The target is an AAA domain-containing protein from the Micrococcaceae. The site considered here is formed mainly by helices and combines nonpolar side chains with exposed arginines. The starting design is a helical minibinder of 80 residues.

Target sequence: MIETKEHPTDDPEAVLSWAPIDLTSVLNGTYTVQPPTYMLRTDSVALLYPAKVHGVHGESESGKSMLMHAVAAQELQSGRDVLFIDFESDQGTVGNRLLMLGASADNIQRHLNYVRPDCNPFAITEEGQAWRGMLSRRFSLAVIDGVTEAFSVFGVKSIDNDEVTAWGRMVPRQIAERTGAAVVVIDHVTKDTEGRSRFAIGAQAKMSYLTGASYSVEVIQPLGVGMAGKLAIRIGKDRPGLVRPHGGTWRKSDRTQEIAVALIDSTDRKTIRYTLVPPREAIDGKDTTKLDRAMDDVAQAIQDHSGAPTFRSINAVVRGGQELIREAITALEADGYLRIENGPNKSKLHHLLKPYPDTDTPSLQIAV

Starting design: QDAETILFIMKIKLEILKELIKDNPKSGGGNSMEILLIMSEINSLFLDFEELPDSASDEEKEIFKEIDKEFTEVQEEFNR

In silico complex, binder last:
């Protein structure tokens, strides 16, 4: 039996999709739209909507699977159930990576639902039963890794837009609707003959089944054993529109905004530390990313200098135009981080009064 | 009725599926994706029936059992 619906206007008897829906709760303001909830930045902005389908795409080796393993580990460590549909890897690789990312063996055993499908389940009675059993459960996150191999397993011709759209309705949308999960479909893009890479072959059809947002992943610093990797996450389409306001400056060439930077630190042999930080670029008509970076750089330059530096000394080591550097100094002084003193020969000496920022941005470390 | 409507749609989908399989008795034929799409729709209707908030009548449950058996036979034929 289905429990009470989450929204006042949901009608458990509303079988007829052509019947008009009662909009009373929307019009009187008691209907609540579910906000983004999962995949949190350090400032508590979430990237994934419950019960909606998202895309994560990028070139091979861009770290998309690692990123989603890190998000899954956070969900598992929070005691929430995860569905991981793996067409790319194996249980040893995924299991060991989740452990390194800080998901406990107990939480993995209790909460991870890991499958490696080798067939379209709908044509095989027992596989269909297993499929329906999974869809009768609740998940916070469901990952499909990756769509190209999924198409091969399901018999979908990737160049056929109608088949791709149908697959989207058959699989990721059903998972989202039935389980309540934020669904993420990973697309390991290969460059076409023109070198374009944001969305691979069939991109228009793949966008048709997204009900949440599309994300592209770009490497800032490479991932790898012993390395501190950084991935830029850029938001493209955002159908509900609640995530894009938190992104940086619009990039016209691909119609995206940086929405987060994923820090994936594999420098320790036993652990991988994952942190998702806000973009460095501002939104709403002012680009504060450059100013924030300049403030960091100015504070660092003052801290590193032997004695209190002049403006000339700061300008020599800090990137940016003189106007930006002066803005950074003014902001730091206004906020009480530095003091300016008159020095010899009409110079101005800059003293850092307290560390900037006051505390490091906390990394979201998953307990080992 | 929700149960009656779901069962009616299942029967229609199953008859369409049988007609398509007559033209393509093995997986991988010319209408294989169309067959798989209908099979996925039947699976979704099975979930709709199983998740009904009010229990279906005993008679409706027996009709569902017959549909399930028939769908299994069609799946086996498709995979033969």
């Amino acid at each position: 039996m289905i429990e009470t619906k989450e929204h006042p206007t949901d009608d458990p008897e509303a079988v007829l999709s052509w019947a008009p829906i009662d909009l009373t709760s929307v019009l009187n303001g008691t209907y609540t739209v579910q906000p983004p909830t999962y995949m949190l930045r350090t400032d508590s902005v979430a990237l994934l909507y419950p019960a909606k389908v998202h895309g994560v795409h990028g070139e091979s080796e861009s770290g998309k699977s690692m990123l989603m393993h890190a998000v899954a580990a956070q969900e598992l460590q929070s005691g929430r159930d995860v569905l991981f549909i793996d067409f790319e890897s194996d249980q040893g690789t995924v299991g060991n990576r989740l452990l390194m990312l800080g998901a406990s063996a107990d939480n993995i055993q209790r909460h991870l639902n890991y499958v490696r499908p080798d067939c379209n389940p709908f044509a095989i009675t027992e596989e269909g039963q297993a499929w329906r059993g999974m869809l009768s459960r609740r998940f916070s996150l469901a990952v499909i890794d990756g769509v190209t191999e999924a198409f091969s397993v399901f018999g979908v011709k990737s160049i056929d837009n109608d088949e791709v759209t149908a697959w989207g309705r058959m699989v990721p949308r059903q998972i989202a609707e039935r389980t309540g999960a934020a669904v993420v479909v990973i697309d390991h893009v290969t460059k076409d003959t023109e070198g374009r890479s944001r969305f691979a072959i069939g991109a228009q059809a793949k966008m048709s089944y997204l009900t949440g947002a599309s994300y592209s992943v770009e490497v800032i610093q490479p991932l790898g054993v012993g390395m501190a990797g950084k991935l830029a996450i850029r938001i493209g389409k955002d159908r509900p529109g609640l995530v894009r306001p938190h992104g940086g400056t619009w990039r016209k060439s691909d119609r995206t905004q940086e929405i987060a930077v994923a820090l994936i630190d594999s420098t320790d042999r036993k652990t991988i530390r994952y942190t998702l930080v806000p973009p460095r670029e501002a939104i709403d008509g002012k680009d504060t990313t450059k100013l924030d970076r300049a403030m960091d750089d100015v504070a660092q330059a003052i801290q590193d200098h032997s004695g209190a530096p002049t403006f000339r000394s700061i300008n020599a080591v800090v990137r940016g135009g003189q106007e930006l550097i002066r803005e950074a100094i003014t902001a730091l002084e206004a906020d009480g981080y530095l003091r300016i003193e008159n020095g010899p020969n009409k110079s101005k000496l800059h003293h850092l009064l307290k560390p900037y920022p006051d505390t490091d941005t906390p990394s979201l470390q998953i307990a080992v | 009725q929700d149960a009656e409507t779901i069962l009616f749609i299942m029967k229609i989908k199953l008859e369409i599926l049988k007609e398509l399989i007559k033209d393509n008795p093995k997986s991988g034929g010319g209408n294989s994706m169309e067959i798989l799409l209908i099979m996925s729709e039947i699976n979704s209707l099975f979930l709709d029936f199983e998740e009904l908030p009010d229990s279906a009548s005993d008679e409706e449950k027996e009709i569902f059992k017959e549909i399930d058996k028939e769908f299994t036979e069609v799946q086996e034929e498709f995979n033969r």

The binder's second helix lies across the target's Phe122 and Met170 and brings acidic side chains up to its Arg132 and Arg178, while the third helix meets target Ala123 and Thr125. All structures and binding effects described here come from computation rather than measurement. Each variant is compared with the parent, meaning the best design up to that point, and all swaps are made in the binder.

With D2Y and L47Q, the binder is predicted to bind about as strongly as the parent. Position 2, in a loop, only grazes the target either way. Leu47, on the second helix, rests against target Arg132, Leu135 and Arg178; glutamine still lies against both arginines and hydrogen-bonds to the backbone of Arg132 and Leu135. These bonds may offset losses elsewhere, including the salt bridge from binder Glu51 to Arg178. The parent is retained.

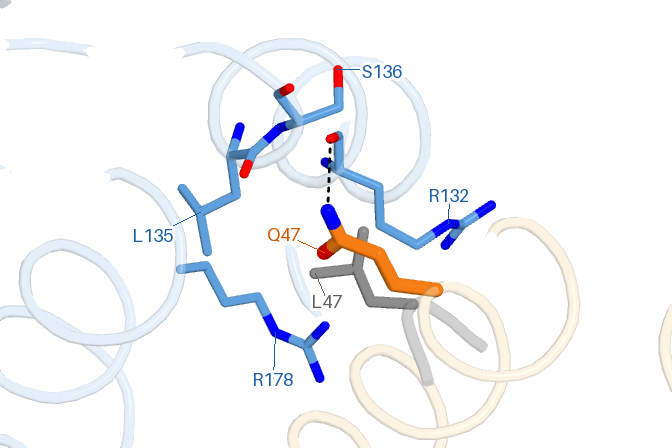
L47Q is shown near target Arg132, Leu135 and Arg178, with the old side chain gray, the new one orange and target residues blue. In every panel, a dashed line is a polar contact in that particular model; the text goes by what most predictions agree on, which may be fewer bonds.

Following L36I and S40A, both on the second helix, predicted binding is essentially unaltered. Isoleucine touches target Asn120 as leucine does, and alanine keeps serine's contacts with target Phe122 and Met170. The serine hydroxyl therefore appears dispensable. Neither swap is kept.

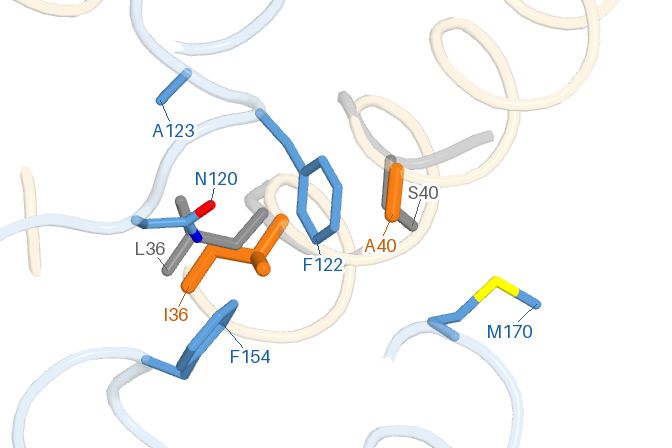
L36I and S40A are shown with target Asn120, Phe122 and Met170.

Carrying I9Q and L36T, the binder forms a stronger modelled interaction than the parent does. Position 9, on the first helix, has no lasting target contact with either residue. At position 36, the smaller threonine rests against target Met170, whereas leucine meets Asn120. This shift is the likelier source of the gain, although the swaps are not tested separately. The variant becomes the parent.

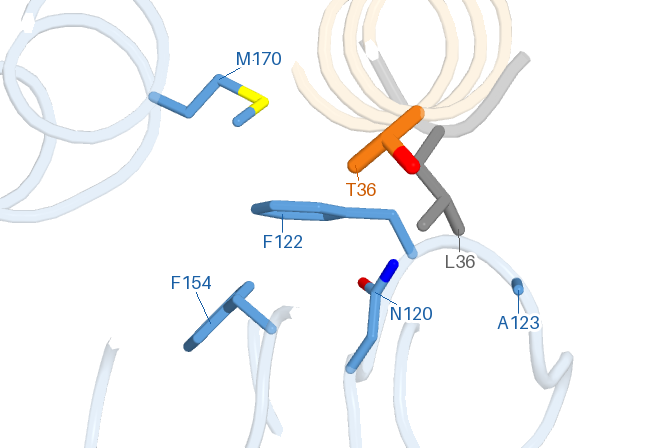
L36T is shown with target Asn120, Phe122 and Met170.

Per the model, L37Q with S40L probably impairs recognition of the target. Both second-helix positions keep their partners, target Met170 for position 37 and Phe122 and Met170 for position 40. However, binder Asn43 loses its packing against Phe122, and binder Thr72 leaves target Thr125. Leucine may be too bulky for a space that accepts serine or alanine, and glutamine's amide may suit Met170 poorly. The parent stands.

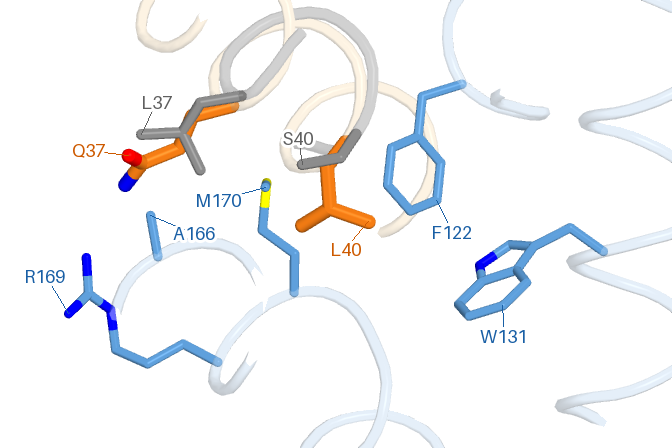
L37Q and S40L are shown with target Phe122, Ala166 and Met170.

In simulations of the complex, the L37K and D48N variant binds about as favorably as the parent. Lysine's long hydrocarbon stem can stand in for leucine against target Met170, and it also reaches Ala166. Further along the helix, asparagine replaces the salt bridge from Asp48 to target Arg178 with a hydrogen bond, suggesting that this charge is not essential. The swaps are not adopted.

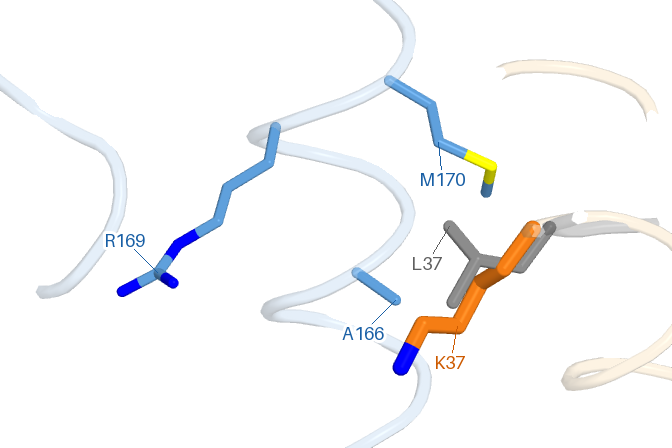
L37K is shown with target Ala166, Arg169 and Met170.

With D48E and E50K, the binder is predicted to bind far more weakly than the parent. The longer Glu48 preserves the salt bridge to target Arg178, though a backbone hydrogen bond between binder Ser44 and that arginine disappears. Lys50 gives up the salt bridge that Glu50 makes with target Arg132 and finds no stable partner. Reversing the charge beside an arginine is the most plausible cause, and the variant is discarded.

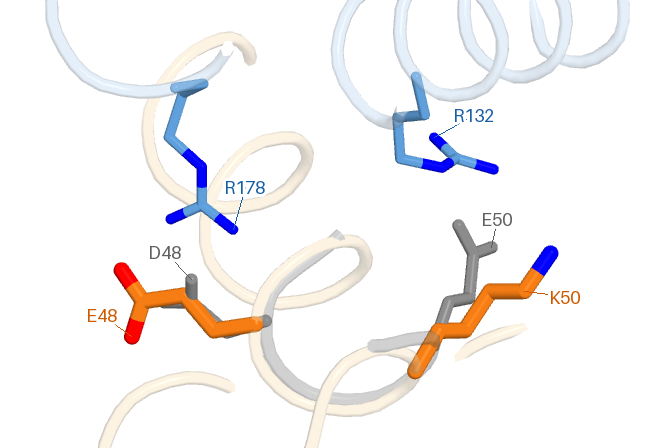
D48E and E50K are shown with target Arg132 and Arg178.

Following S40M and L47R, predicted binding is greatly reduced. Met40 keeps serine's contacts with target Phe122 and Met170 but again adds bulk there. Arg47 retains leucine's partners and hydrogen-bonds to the backbone of target Leu135, yet it places a positive charge close to target Arg178. The backbone bond between binder Ser44 and Arg178 is also lost. Crowding and repulsion could both contribute, and the parent is unchanged.

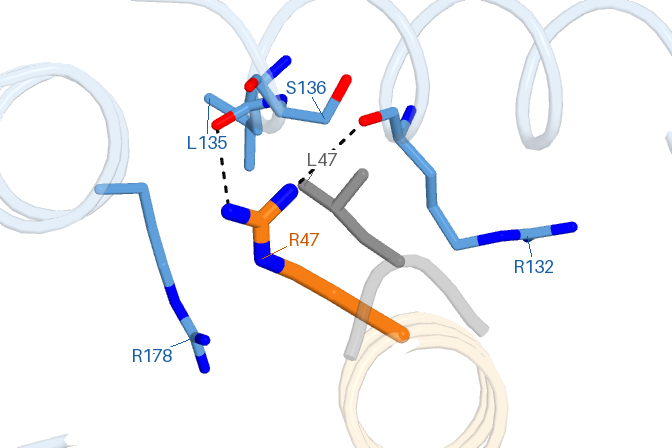
L47R is shown with target Arg132, Leu135 and Arg178.

Carrying T36E and E51Q, the binder forms a weaker modelled interaction than the parent does. Glu36 trades threonine's packing against target Met170 for a hydrogen bond to Asn120, and nearby binder Met33 loses target Val156. Gln51, lacking a charge, forfeits the salt bridge to target Arg178 and only brushes it and Ser136. Since that bridge also disappears in the L47Q variant without a net cost, position 36 may matter more here. Both swaps are dropped.

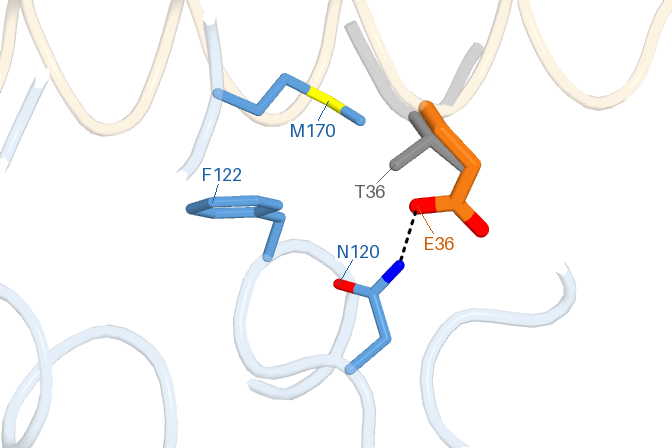
T36E is shown with target Asn120, Phe122 and Met170.

Per the model, L37M with N43Q probably enhances recognition of the target. The flexible Met37 covers target Ala166 as well as Met170. Gln43, a methylene longer than asparagine, keeps the packing against target Phe122 and the hydrogen bond to Arg132, while also reaching Gly128 and bonding to the Phe122 backbone. Binder Thr36 and Glu50 gain packing against Phe122 and Arg132, respectively. Added reach seems to improve the fit, although neither swap can be credited alone. This variant is the new parent.

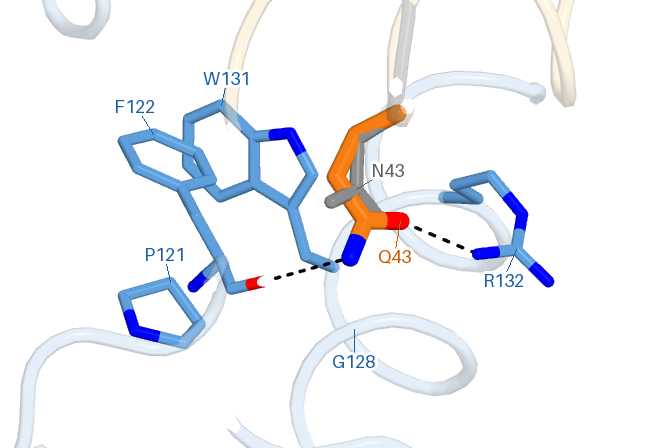
N43Q is shown with target Phe122, Gly128 and Arg132.

In simulations, the L47R and D48H variant binds far less favorably than the parent. The model cannot place it reliably on the target, so its contacts cannot be interpreted. In the parent, Leu47 lies against target Arg132, Leu135 and Arg178, and Asp48 pairs with Arg178. Adding a positive charge while removing a negative one would be expected to disfavor this basic patch. The variant is set aside.

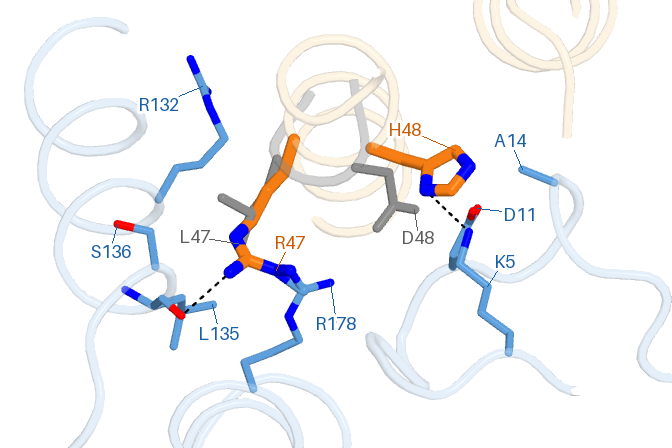
L47R and D48H are shown with target Arg132, Leu135 and Arg178.

With M37H and L47V, the binder is predicted to bind much more weakly than the parent. The more rigid His37 keeps target Met170 but loses Ala166. The shorter Val47 still touches target Arg132 and Leu135 but no longer reaches Arg178. Binder Glu51 also loses its salt bridge to Arg178, and Glu50 its packing against Arg132. Position 47 may need length as well as neutrality, though histidine could share the blame. The parent is kept.

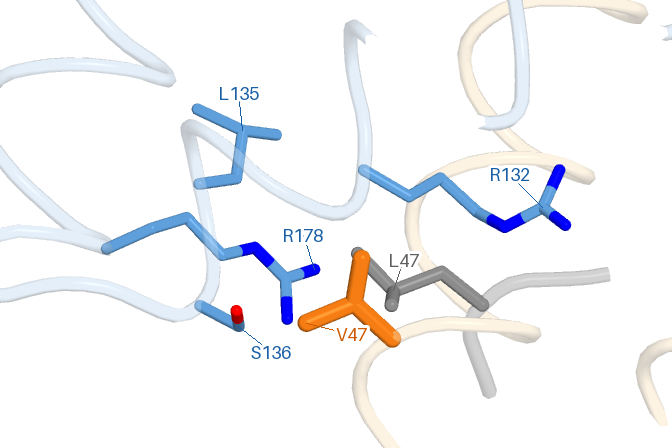
L47V is shown with target Arg132, Leu135 and Arg178.

Following Q1R and M33N, predicted binding is reduced. At the amino terminus, arginine loses glutamine's contact with target Val15. On the second helix, Met33 lies against target Val156 and Glu163, whereas the shorter, polar asparagine keeps only Glu163. Binder Thr36 also loses its packing against target Phe122 and a hydrogen bond to Asn120. Methionine may help to seat this end of the helix, and neither swap is carried forward.

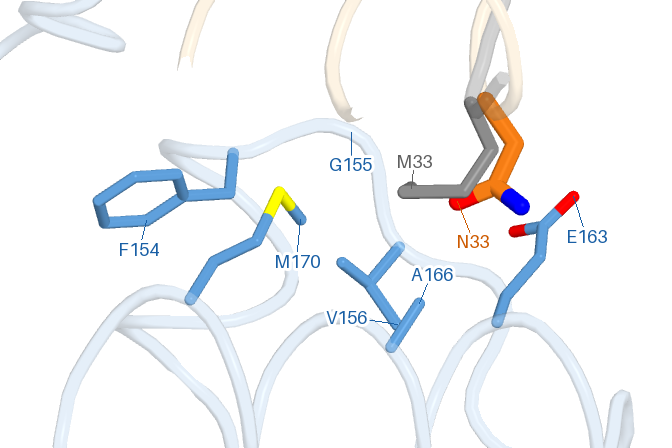
M33N is shown with target Val156, Glu163 and Ala166.

Carrying D2T and M10A, the binder forms a modelled interaction that roughly matches the parent's. Asp2 has no persistent target contact, and threonine only skims target Asp11. Position 10, on the first helix, stays off the interface as either methionine or alanine, which is consistent with the neutral result. The parent remains.

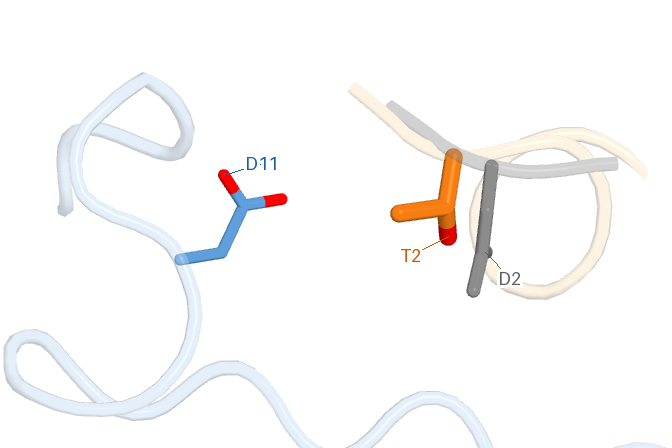
D2T is shown with target Asp11.

Per the model, Q43L with L47S probably impairs recognition severely. Leu43 packs against target Phe122 and Arg132, but without an amide it cannot hydrogen-bond to either, and it loses Gly128. Ser47 hydrogen-bonds to Arg132 but gives up all of leucine's packing against Arg132, Leu135 and Arg178. As with valine, a short side chain seems unable to fill this space, although the loss cannot be divided between the swaps. Both are rejected.

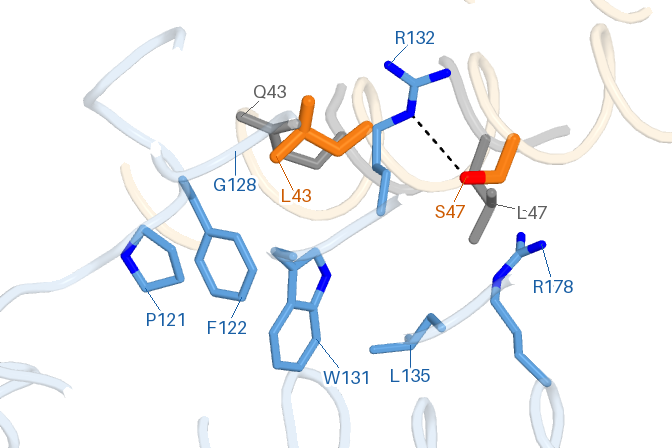
Q43L and L47S are shown with target Phe122, Gly128, Arg132, Leu135 and Arg178.

In simulations, the D2T and V74A variant binds about as favorably as the parent. Neither position 2 nor position 74, on the third helix, engages the target consistently before or after the swap. Binder Thr72 loses its contact with target Thr125 at no evident cost. The swaps are not retained.

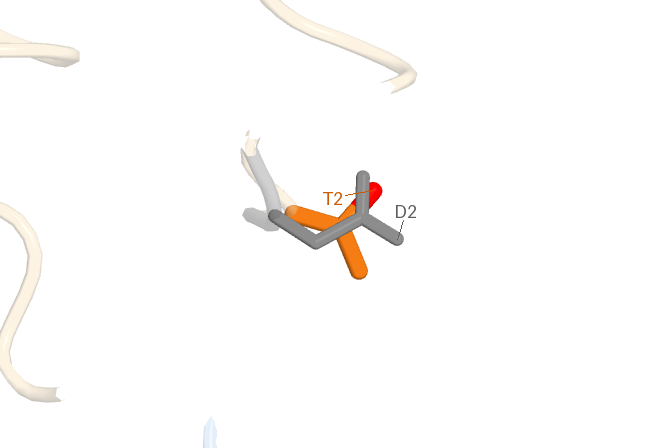
D2T is shown with no target residue near enough to be drawn.

With T5Q and N24Y, the binder is predicted to bind about as strongly as the parent. Position 5, on the first helix, and position 24, in a loop, make no sustained target contact even with these larger side chains. Binder Phe78 loses its packing against target Ala123, apparently without consequence. The parent again stands.

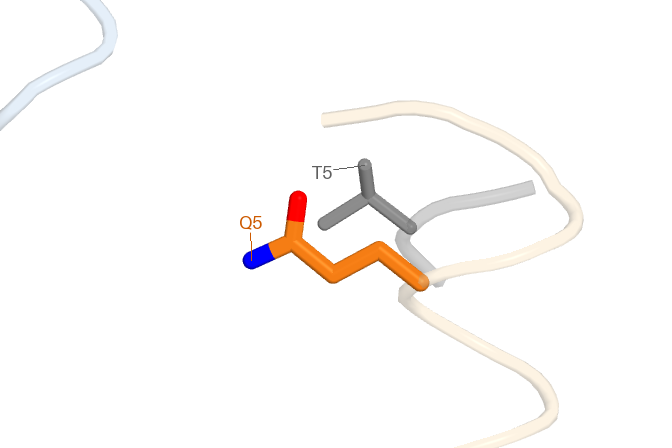
T5Q is shown with no target residue in drawing range.

The best design overall carries I9Q, L36T, L37M and N43Q. It is predicted to bind more strongly than the starting design, and its interface is modelled with confidence.

Final design: QDAETILFQMKIKLEILKELIKDNPKSGGGNSMEITMIMSEIQSLFLDFEELPDSASDEEKEIFKEIDKEFTEVQEEFNR

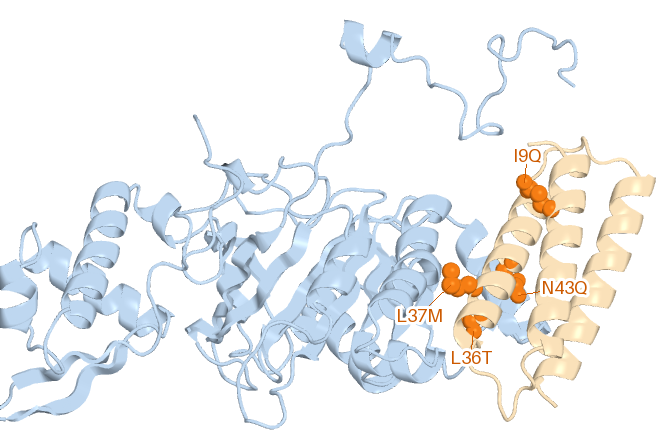
The final complex is shown with the target pale blue, the binder pale orange and the side chains that differ from the start as orange spheres.

The predictions favor a binder whose second helix carries the interface, supported by hydrogen bonds from binder Gln75 and Asn79 to the target stretch from Phe122 to Thr125. Along the patch formed by target Val156, Ala166, Met170 and Phe122, they favor methionine at binder positions 33 and 37, a compact threonine at 36 and a small residue at 40. At 43 they favor glutamine, whose amide reaches both Arg132 and the Phe122 backbone. Between target Arg132 and Arg178, position 47 is best served by an uncharged side chain of sufficient length, such as leucine or glutamine, with acidic neighbors. Among these, Glu50 appears more important than the charge at 48.

Because the swaps come in pairs, these individual preferences remain inferences. The features to avoid, on the same evidence, are positive charge at 47 or 50, short side chains at 47, bulk at 40, glutamate at 36, and loss of the amide at 43 or the methionine at 33. Swaps at positions with little or no target contact generally leave predicted binding unchanged.